Q: What are the target and the starting design?

A: The target is a beta-1,4-N-acetylgalactosaminyltransferase from Daphnia, possibly just one domain of it: MCMTAMLPPLMLPKPPSSPFYQQVYKKTDGEWHAQKSKDGSSRIARPKKRMQRCSLVSPKLIGWTNISAEVILKEKDDVVERKMAESGVEPGGKYQTKECQSRNKIAIVVPLRNRTEHLKVFLRYMHPFLQRQQLDYAIIVAEQTEGSLFNRGALMNVGFKEAQLLDNFQCFFFHDVDNLPENDGNPYTCPEDGKPRHMTYSLSRWNNYKPFPGWYFGGVTALTANDFQKINGFSNVYWGWGGEDDDLLRRIKFHKMTPTRALDGFPSLIAMARYKTLTHKKAEPSPIRHKLLREYTKRLKSDGLKDLAYQRLALELKPLYTRVLVELQQPSKGKAPARS

The starting design is a 93-residue minibinder: MSDVFSIDLSDEEMEELERLARRIYRKLIRRLKRRRGISPDSSVPVRVTYQDMMDELERNKDEIAPFFSGDPEEDDEIIALLILFLLAFTEPR

Predicted complex (target, then binder):
Amino acid sequence: MCMTAMLPPLMLPKPPSSPFYQQVYKKTDGEWHAQKSKDGSSRIARPKKRMQRCSLVSPKLIGWTNISAEVILKEKDDVVERKMAESGVEPGGKYQTKECQSRNKIAIVVPLRNRTEHLKVFLRYMHPFLQRQQLDYAIIVAEQTEGSLFNRGALMNVGFKEAQLLDNFQCFFFHDVDNLPENDGNPYTCPEDGKPRHMTYSLSRWNNYKPFPGWYFGGVTALTANDFQKINGFSNVYWGWGGEDDDLLRRIKFHKMTPTRALDGFPSLIAMARYKTLTHKKAEPSPIRHKLLREYTKRLKSDGLKDLAYQRLALELKPLYTRVLVELQQPSKGKAPARS
Amino acid sequence: MSDVFSIDLSDEEMEELERLARRIYRKLIRRLKRRRGISPDSSVPVRVTYQDMMDELERNKDEIAPFFSGDPEEDDEIIALLILFLLAFTEPR
Repeated sequence: MCMTAMLPPLMLPKPPSSPFYQQVYKKTDGEWHAQKSKDGSSRIARPKKRMQRCSLVSPKLIGWTNISAEVILKEKDDVVERKMAESGVEPGGKYQTKECQSRNKIAIVVPLRNRTEHLKVFLRYMHPFLQRQQLDYAIIVAEQTEGSLFNRGALMNVGFKEAQLLDNFQCFFFHDVDNLPENDGNPYTCPEDGKPRHMTYSLSRWNNYKPFPGWYFGGVTALTANDFQKINGFSNVYWGWGGEDDDLLRRIKFHKMTPTRALDGFPSLIAMARYKTLTHKKAEPSPIRHKLLREYTKRLKSDGLKDLAYQRLALELKPLYTRVLVELQQPSKGKAPARS
Repeated sequence: MSDVFSIDLSDEEMEELERLARRIYRKLIRRLKRRRGISPDSSVPVRVTYQDMMDELERNKDEIAPFFSGDPEEDDEIIALLILFLLAFTEPR
């Protein structure tokens, strides 16, 4: 081999796979995509179906983007749907880039009730945002019926279970509808097993984006399917605002996982982790959340994915998202706590 | 280190990489302003594309090369980190 390596061009090691090195290599053996065209297309014969893996940083990123909810809300719904369909969004809110092989298949799970305007802004903003990262994703909205207190944790569990029936997602972004990432360099890629990622630690509505102390875990959190199963998901017992995010963090730590923050360890990149929080009405706080949180170890094995109880009333592949409408139940009592 | 990247740079290496990225960014912005007829002293925001960033990285390849290990996966992560620094240095719009 060393002596045959003196045949430089023929057995020259393959060009490096790095996008950087791709710019300096012009010729391939016919199995390589034409990487550089002034218009981004090639007129030569289409190469074999094998696509190159997407770059770690998508060439479609633009950095900072303004979130103009008022402008979005003035667009008619059918116009928004047509724009997203033309960009490649499929029924159910699914998208897979055709430019390269995505590194991850992700599900965005959004718990929802009575937030149609926020959802419209979210969908209109997030589809282009996620597409610029060249992701393979679906947006799953878990919607709760009226008549009981909102249960964010249980809805996250519903979204996970229902998404698992639709496709083989590697990881899940458990995502509030009113938190929008401000820079598309903030990666919506899967975390490693054992390292759940907190995305929303720098918010527009909190101390001028100053990072939260390490105890906050709300808003948007990413976990692999394996990790979410291991911790038995979110607790189902937090009815009303608050507590379920703190409980989730405790579950993560109990299972000896290492929670991380997006882009953590790079001080110059922390600004890219900023989220804008949309204006909303205050939610009714859970009156017993502190007691439940103190007793979390008593419930770990049963309370979560294992005892999740709900009736699915609808599963709809809408133009911009998959809608899962559910009535939540308590495992041993059958009824959810009523709204006050 | 971010959980997005698997490379293991020391704190000192990371600081060097960031300083390099900032030098490259300043060169990039100066170059773009000249090409677009904008005063180098102007505070007018300059749009920066991915290709602008990659072209400037290429112009500085000799300074980047010491961070490469020769492993394509690790070297891709170095390039990705540099691009992320450049994106972070752009101003909000």

Every structure and binding outcome here comes from computation, with no experimental measurement behind it.

Q: How does the binder sit?

A: Its third helix supplies most of the contacts, laying Ala80, Leu81, Ile83, Leu84, Phe85, Leu87 and Ala88 across the target's Leu56, Val57, Leu61, Phe266, Leu269 and Met272. The second helix covers target Phe20 and Pro59, the first touches Phe266 and Ser268, and the tail reaches Trp64. Binder Asp3 and Glu73 form salt bridges with target Arg197 and Arg53, respectively.

Q: Would the binder bind better or worse after A80V and L81M?

A: Worse, by prediction, so the starting design remains the running best. Both sit in the third helix. Ala80 touches target Leu56 and Val57, whereas valine touches Phe20 and Val57; Met81 keeps leucine's contact with Phe266. The pose shifts, adding contacts near the tail but separating binder Glu77 from Leu56. Loosening around Leu56 may be the cost, though neither substitution can be blamed alone.

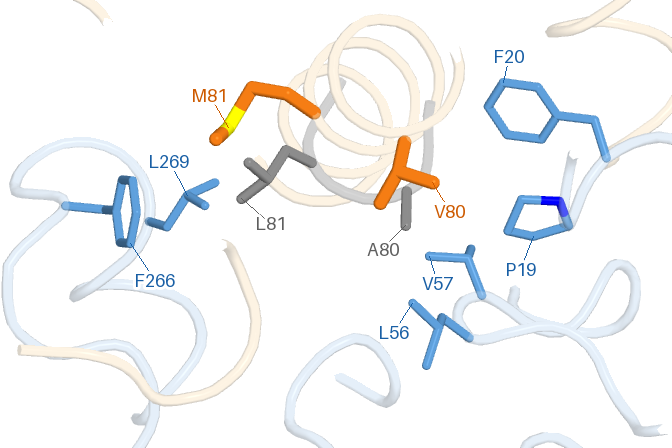
A80V and L81M near target Phe20, Leu56, Val57 and Phe266, with old side chains gray, new ones orange and target residues blue. Each close-up shows one of several predicted models, with close polar atoms joined by dashes; the description keeps to bonds found in a majority of the models.

Q: Does binding get worse or better with the F68M and D76S mutant?

A: Most likely neither, as the prediction hardly moves, and the pair is dropped. Loop residue Phe68 only grazes target Tyr21, and methionine finds no lasting partner. Position 76, in the third helix, has none as either aspartate or serine. Although the pose shifts, there seems little here to lose.

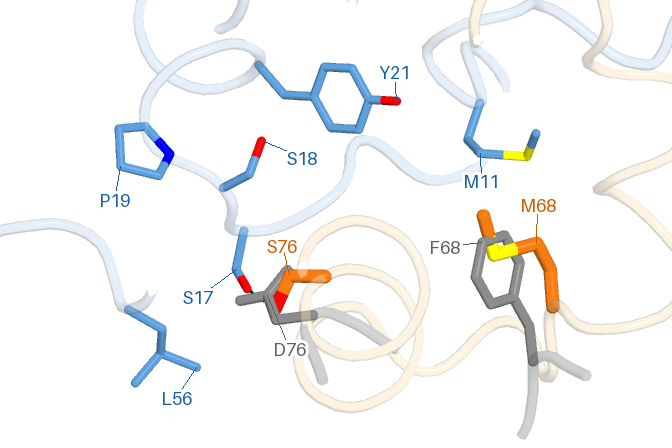
D76S and F68M near target Ser18, Pro19 and Tyr21.

Q: Is E18L with E91N harmful or helpful?

A: Harmful, the prediction suggests, so neither is kept. Glu18, in the first helix, hydrogen-bonds to target Ser268. Leucine still rests against that serine but cannot accept a hydrogen bond. Tail position 91 merely brushes target Trp64 before and after. The missing bond is a plausible cause, but the second substitution and a shifted pose leave that unproven.

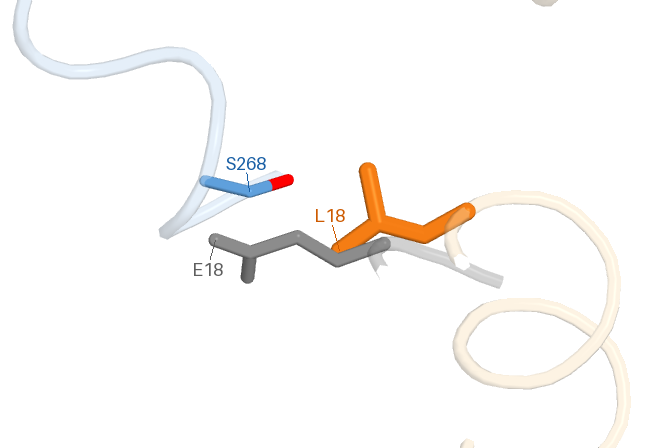
E18L beside target Ser268.

Q: Do M1G and S2T render the binder less effective?

A: No, it is predicted to be equally effective, and the running best stands. Met1 lies against target Phe266, while glycine only skims the loop from Arg261 to Phe266. Position 2 trades a faint touch on Phe266 for one on Gly265. In the shifted pose, binder Phe5 picks up Phe266, perhaps making up for the methionine.

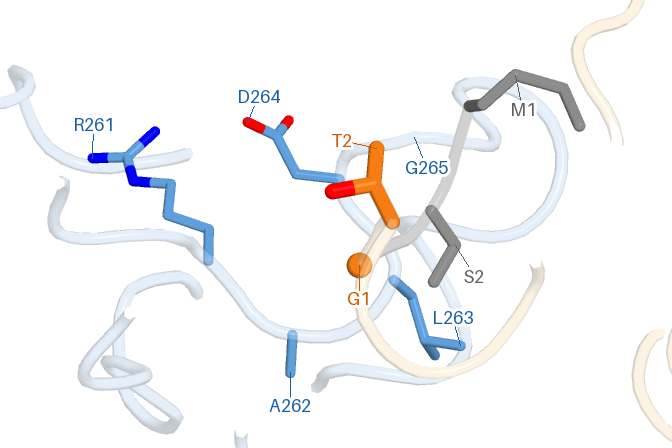
M1G and S2T beside target Arg261 to Gly265, with the old binder laid onto the new pose.

Q: Would it bind better or worse after V4F?

A: Neither; predicted binding is similar, and valine stays. In the opening loop, Val4 lightly touches target Pro187, Thr189 and Arg197. Phenylalanine settles against Pro187, as aromatic rings often do with proline, but that contact evidently adds little.

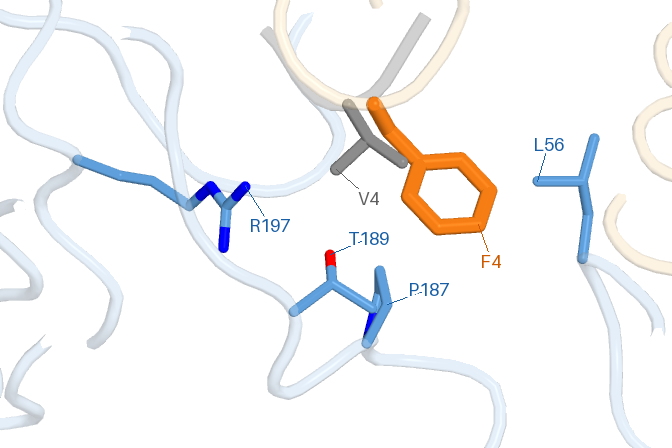
V4F near target Pro187, Thr189 and Arg197.

Q: Does binding get worse or better with E58D?

A: Most likely neither, on the prediction, and it is not carried forward. Glu58, in the second helix, leans on target Phe20. The shorter aspartate loses that contact, and binder Met54 also leaves Phe20. These particular contacts seem dispensable.

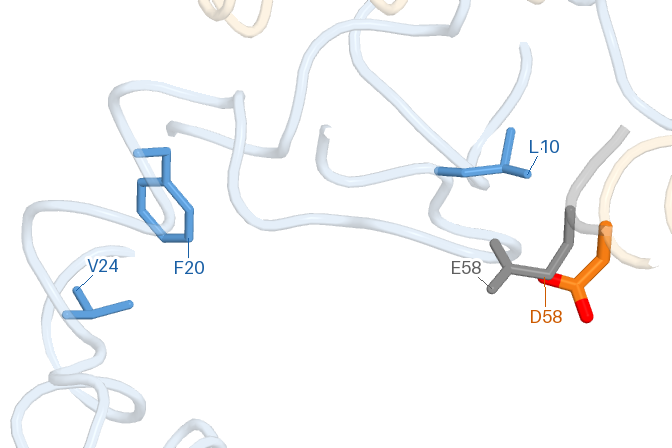
E58D near target Leu10, Phe20 and Val24.

Q: Is A80E harmful or helpful?

A: Helpful, by prediction, and this mutant becomes the running best. Glutamate preserves alanine's packing against target Leu56 and Val57 and adds hydrogen bonds to their backbone. Although their side chains are greasy, their backbone NH groups can donate to a carboxylate. That probably explains the gain, and it is something the earlier valine could not offer.

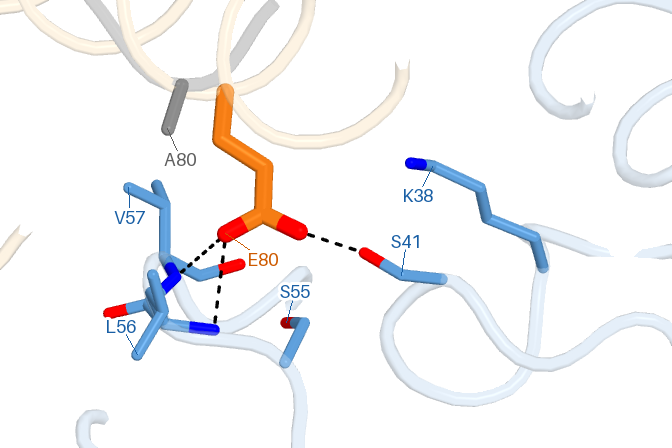
A80E beside target Ser55, Leu56 and Val57.

Q: Does I83V render the binder less effective?

A: No, it is expected to do about as well, and isoleucine stays. Both residues pack against target Val57 from the third helix, though the pose moves. Isoleucine's extra carbon appears unnecessary there.

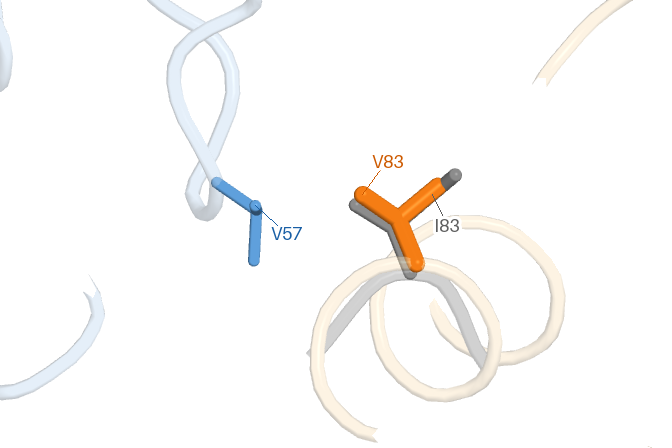
I83V beside target Val57.

Q: Would it bind better or worse after F5Y?

A: Worse, according to the prediction, so it is discarded. In the running best, Phe5 reaches from the opening loop to target Leu56 and Val57. Tyrosine keeps Leu56 but exchanges Val57 for Phe266. As the pose shifts, binder Glu77 leaves Leu56, Ile79 leaves Phe20, and Glu80 loses its bond to Val57. The added hydroxyl may fit poorly here and unsettle the third helix.

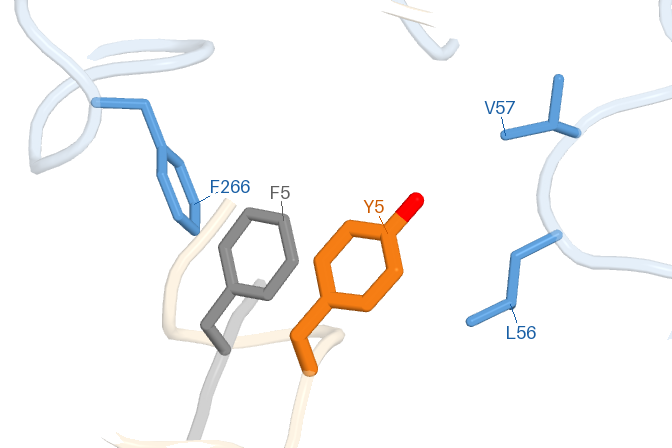
F5Y among target Leu56, Val57 and Phe266.

Q: Does binding get worse or better with F68I and F85L?

A: Most likely neither; the computed result is similar, and the running best is unchanged. Position 68 has no stable target contact either way. In the third helix, Leu85 meets target Leu269 as phenylalanine does, suggesting a ring is optional. Binder Ser2 gains a backbone hydrogen bond with target Asp264 while Glu80 loses its bond to Val57, and these may offset each other.

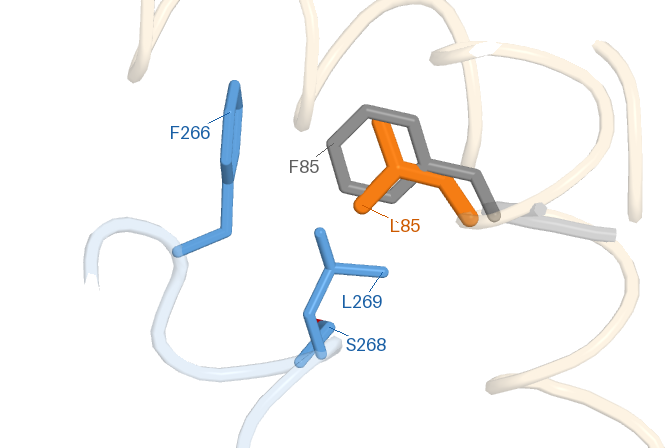
F85L near target Phe266, Ser268 and Leu269.

Q: Is Y50F with A88L harmful or helpful?

A: Helpful, it is predicted, and both join A80E in the running best. In the second helix, Phe50 keeps tyrosine's contact with target Pro59 and adds Val24. Near the end of the third, Ala88 touches only Met272, whereas leucine also reaches Trp64 and Ala271.

The pose shifts, and the backbone hydrogen bond to Trp64 passes from binder Thr90 to Leu88. Binder Ser2 bonds with Asp264, Met54 gains Val24, and Glu80 gains Phe20. Fuller coverage of nonpolar surface is a reasonable explanation, but the credit belongs to the pair.

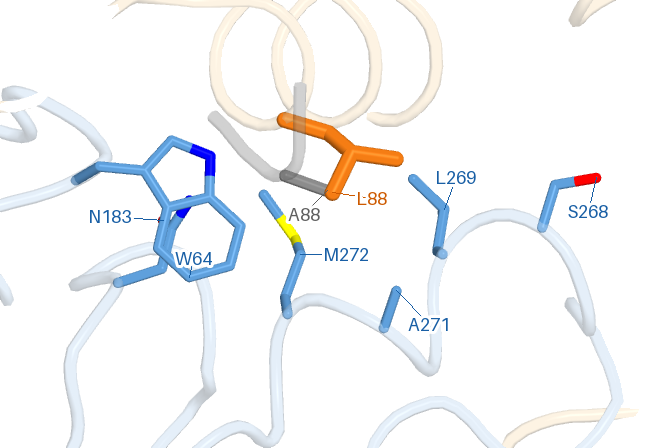
A88L among target Trp64, Ala271 and Met272.

Q: Do F5H and L84A render the binder less effective?

A: Yes, far less effective by prediction, and both are dropped. Leu84, in the third helix, nestles among target Val57, Gly185, Leu269 and Met272; alanine reaches only Leu269. The more polar His5 keeps Phe266 but loses Leu56. The pose shifts, and binder Ser2 and Val4 lose their holds, though Met1 and Phe50 find new ones. A cavity at position 84 could be costly, but its share cannot be separated from the histidine's.

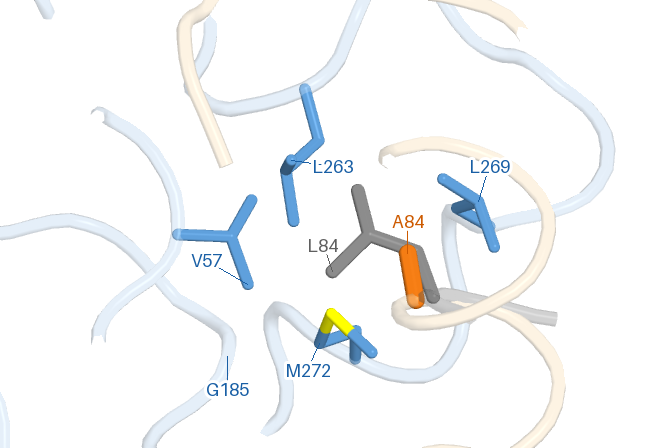
L84A among target Val57, Gly185, Leu269 and Met272.

Q: Would it bind better or worse after F50L?

A: Worse, in the prediction, so phenylalanine stays. Leucine holds target Pro59 but loses Val24. Binder Ile83 moves from Val57 to Phe20, and Ser2 and Val4 let go of Asp264 and Pro187. Since tyrosine also lacked the Val24 contact, this spot may suit a ring that is both long and wholly nonpolar.

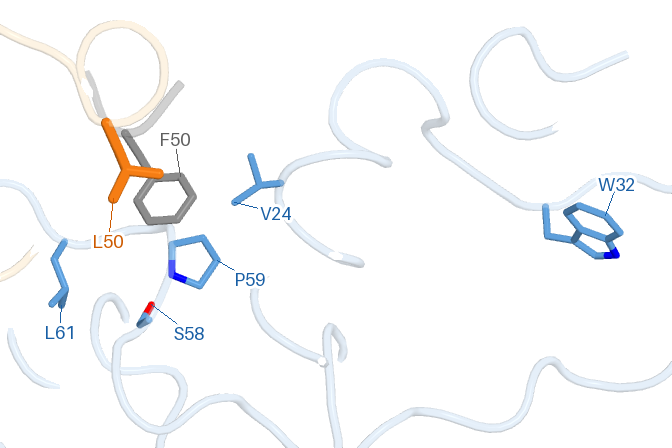
F50L near target Val24 and Pro59.

Q: Does binding get worse or better with M14V and S69N?

A: Better, most likely, and the predicted gain makes this the running best. Position 14, in the first helix, touches target Phe266 as either methionine or valine, while loop position 69 makes no lasting contact in either form. Binder Phe5 moves from Phe266 to Leu263, and Leu88 takes over Ser268 from Phe85. These small rearrangements do not clearly explain the improvement or show which substitution matters.

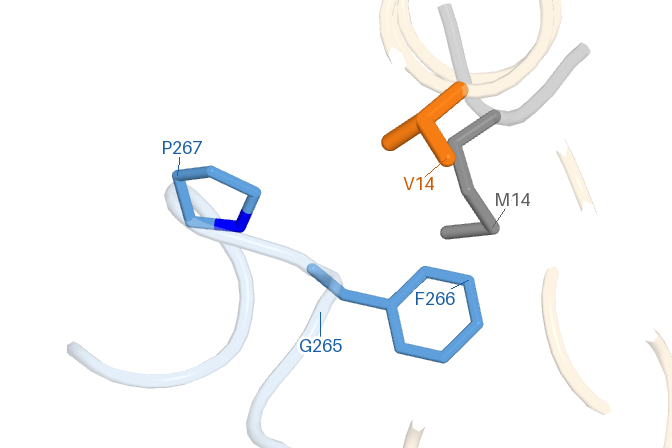
M14V beside target Gly265, Phe266 and Pro267.

Q: Is L81I with L86F harmful or helpful?

A: Neither, the prediction suggests, so the pair is left out. Both are in the third helix: Ile81 retains the contact with target Phe266, and position 86 stays clear of the target. Binder Phe5 returns from Leu263 to Phe266, Leu9 joins it there, and Thr90 hydrogen-bonds to the Trp64 backbone, all without evident benefit.

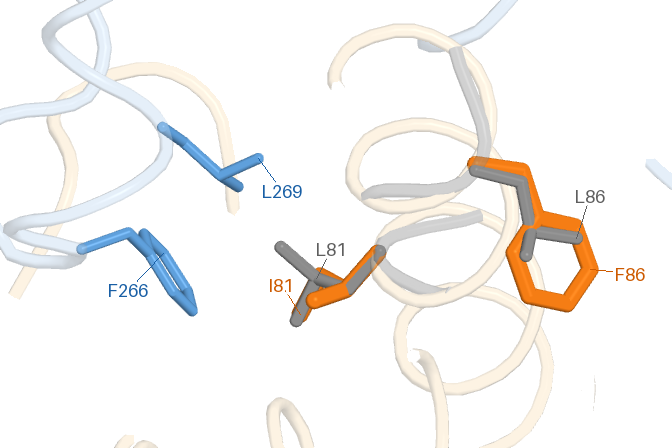
L81I and L86F, with target Phe266 and Leu269.

Q: Do F5L and E58D render the binder less effective?

A: Yes, it is predicted to be less effective, and neither is kept. Phe5 spans target Leu56 and Leu263, but leucine touches only Phe266. Binder Glu77 and Glu80 also lose their packing on Leu56, and Leu84 loses Met272, while Asp3 gains Pro191. Position 58 has no steady contact in either form, and E58D alone was neutral earlier, so F5L is the likelier cause.

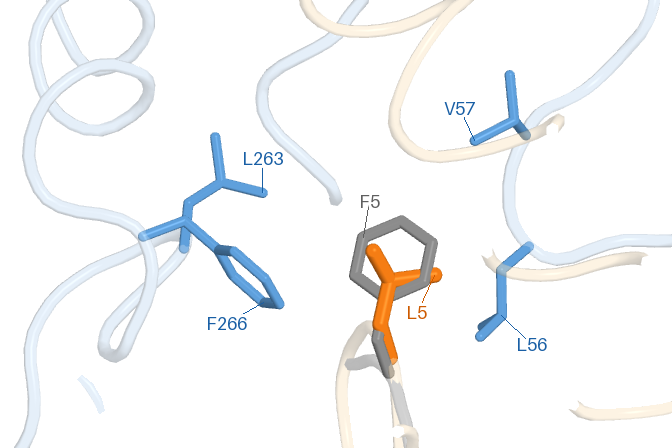
F5L among target Leu56, Val57, Leu263 and Phe266.

Q: Which design is best overall?

A: The one carrying M14V, Y50F, S69N, A80E and A88L, predicted to bind far better than the start, with a confidently modelled interface: MSDVFSIDLSDEEVEELERLARRIYRKLIRRLKRRRGISPDSSVPVRVTFQDMMDELERNKDEIAPFFNGDPEEDDEIIELLILFLLLFTEPR

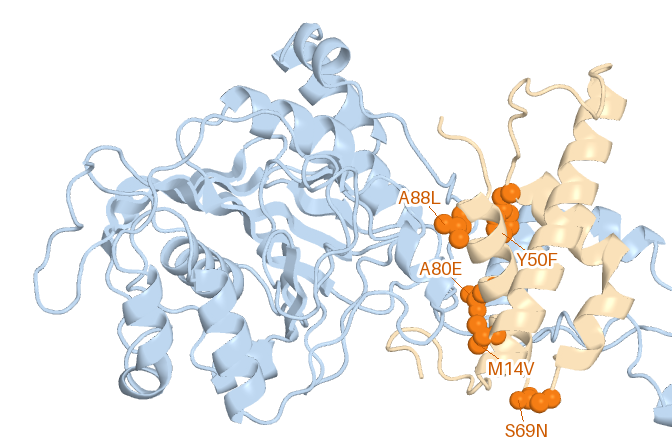
The final complex, with the target pale blue, the binder pale orange and side chains that differ from the start as orange spheres.

Q: What does this target want from a binder?

A: The predictions favor a largely nonpolar helix face with well-placed hydrogen bonds. The clearest single gain is glutamate at binder position 80, meeting the backbone of target Leu56 and Val57. Around it, they favor Leu84 among Val57, Leu269 and Met272, Leu88 against Trp64, and phenylalanines at 50, over Val24 and Pro59, and at 5, by Leu56. The evidence for 84 and 88 comes from paired substitutions, as does that for keeping Glu18 bonded to Ser268 and for adopting Val14 and Asn69.

Positions 4, 58, 68, 83 and 85 appear to tolerate the alternatives tried. The predictions argue against tyrosine, histidine or leucine at 5, leucine at 50, and probably alanine at 84 or valine at 80. Several mutants predicted to bind worse loosen the contacts with target Leu56, so that patch looks worth protecting.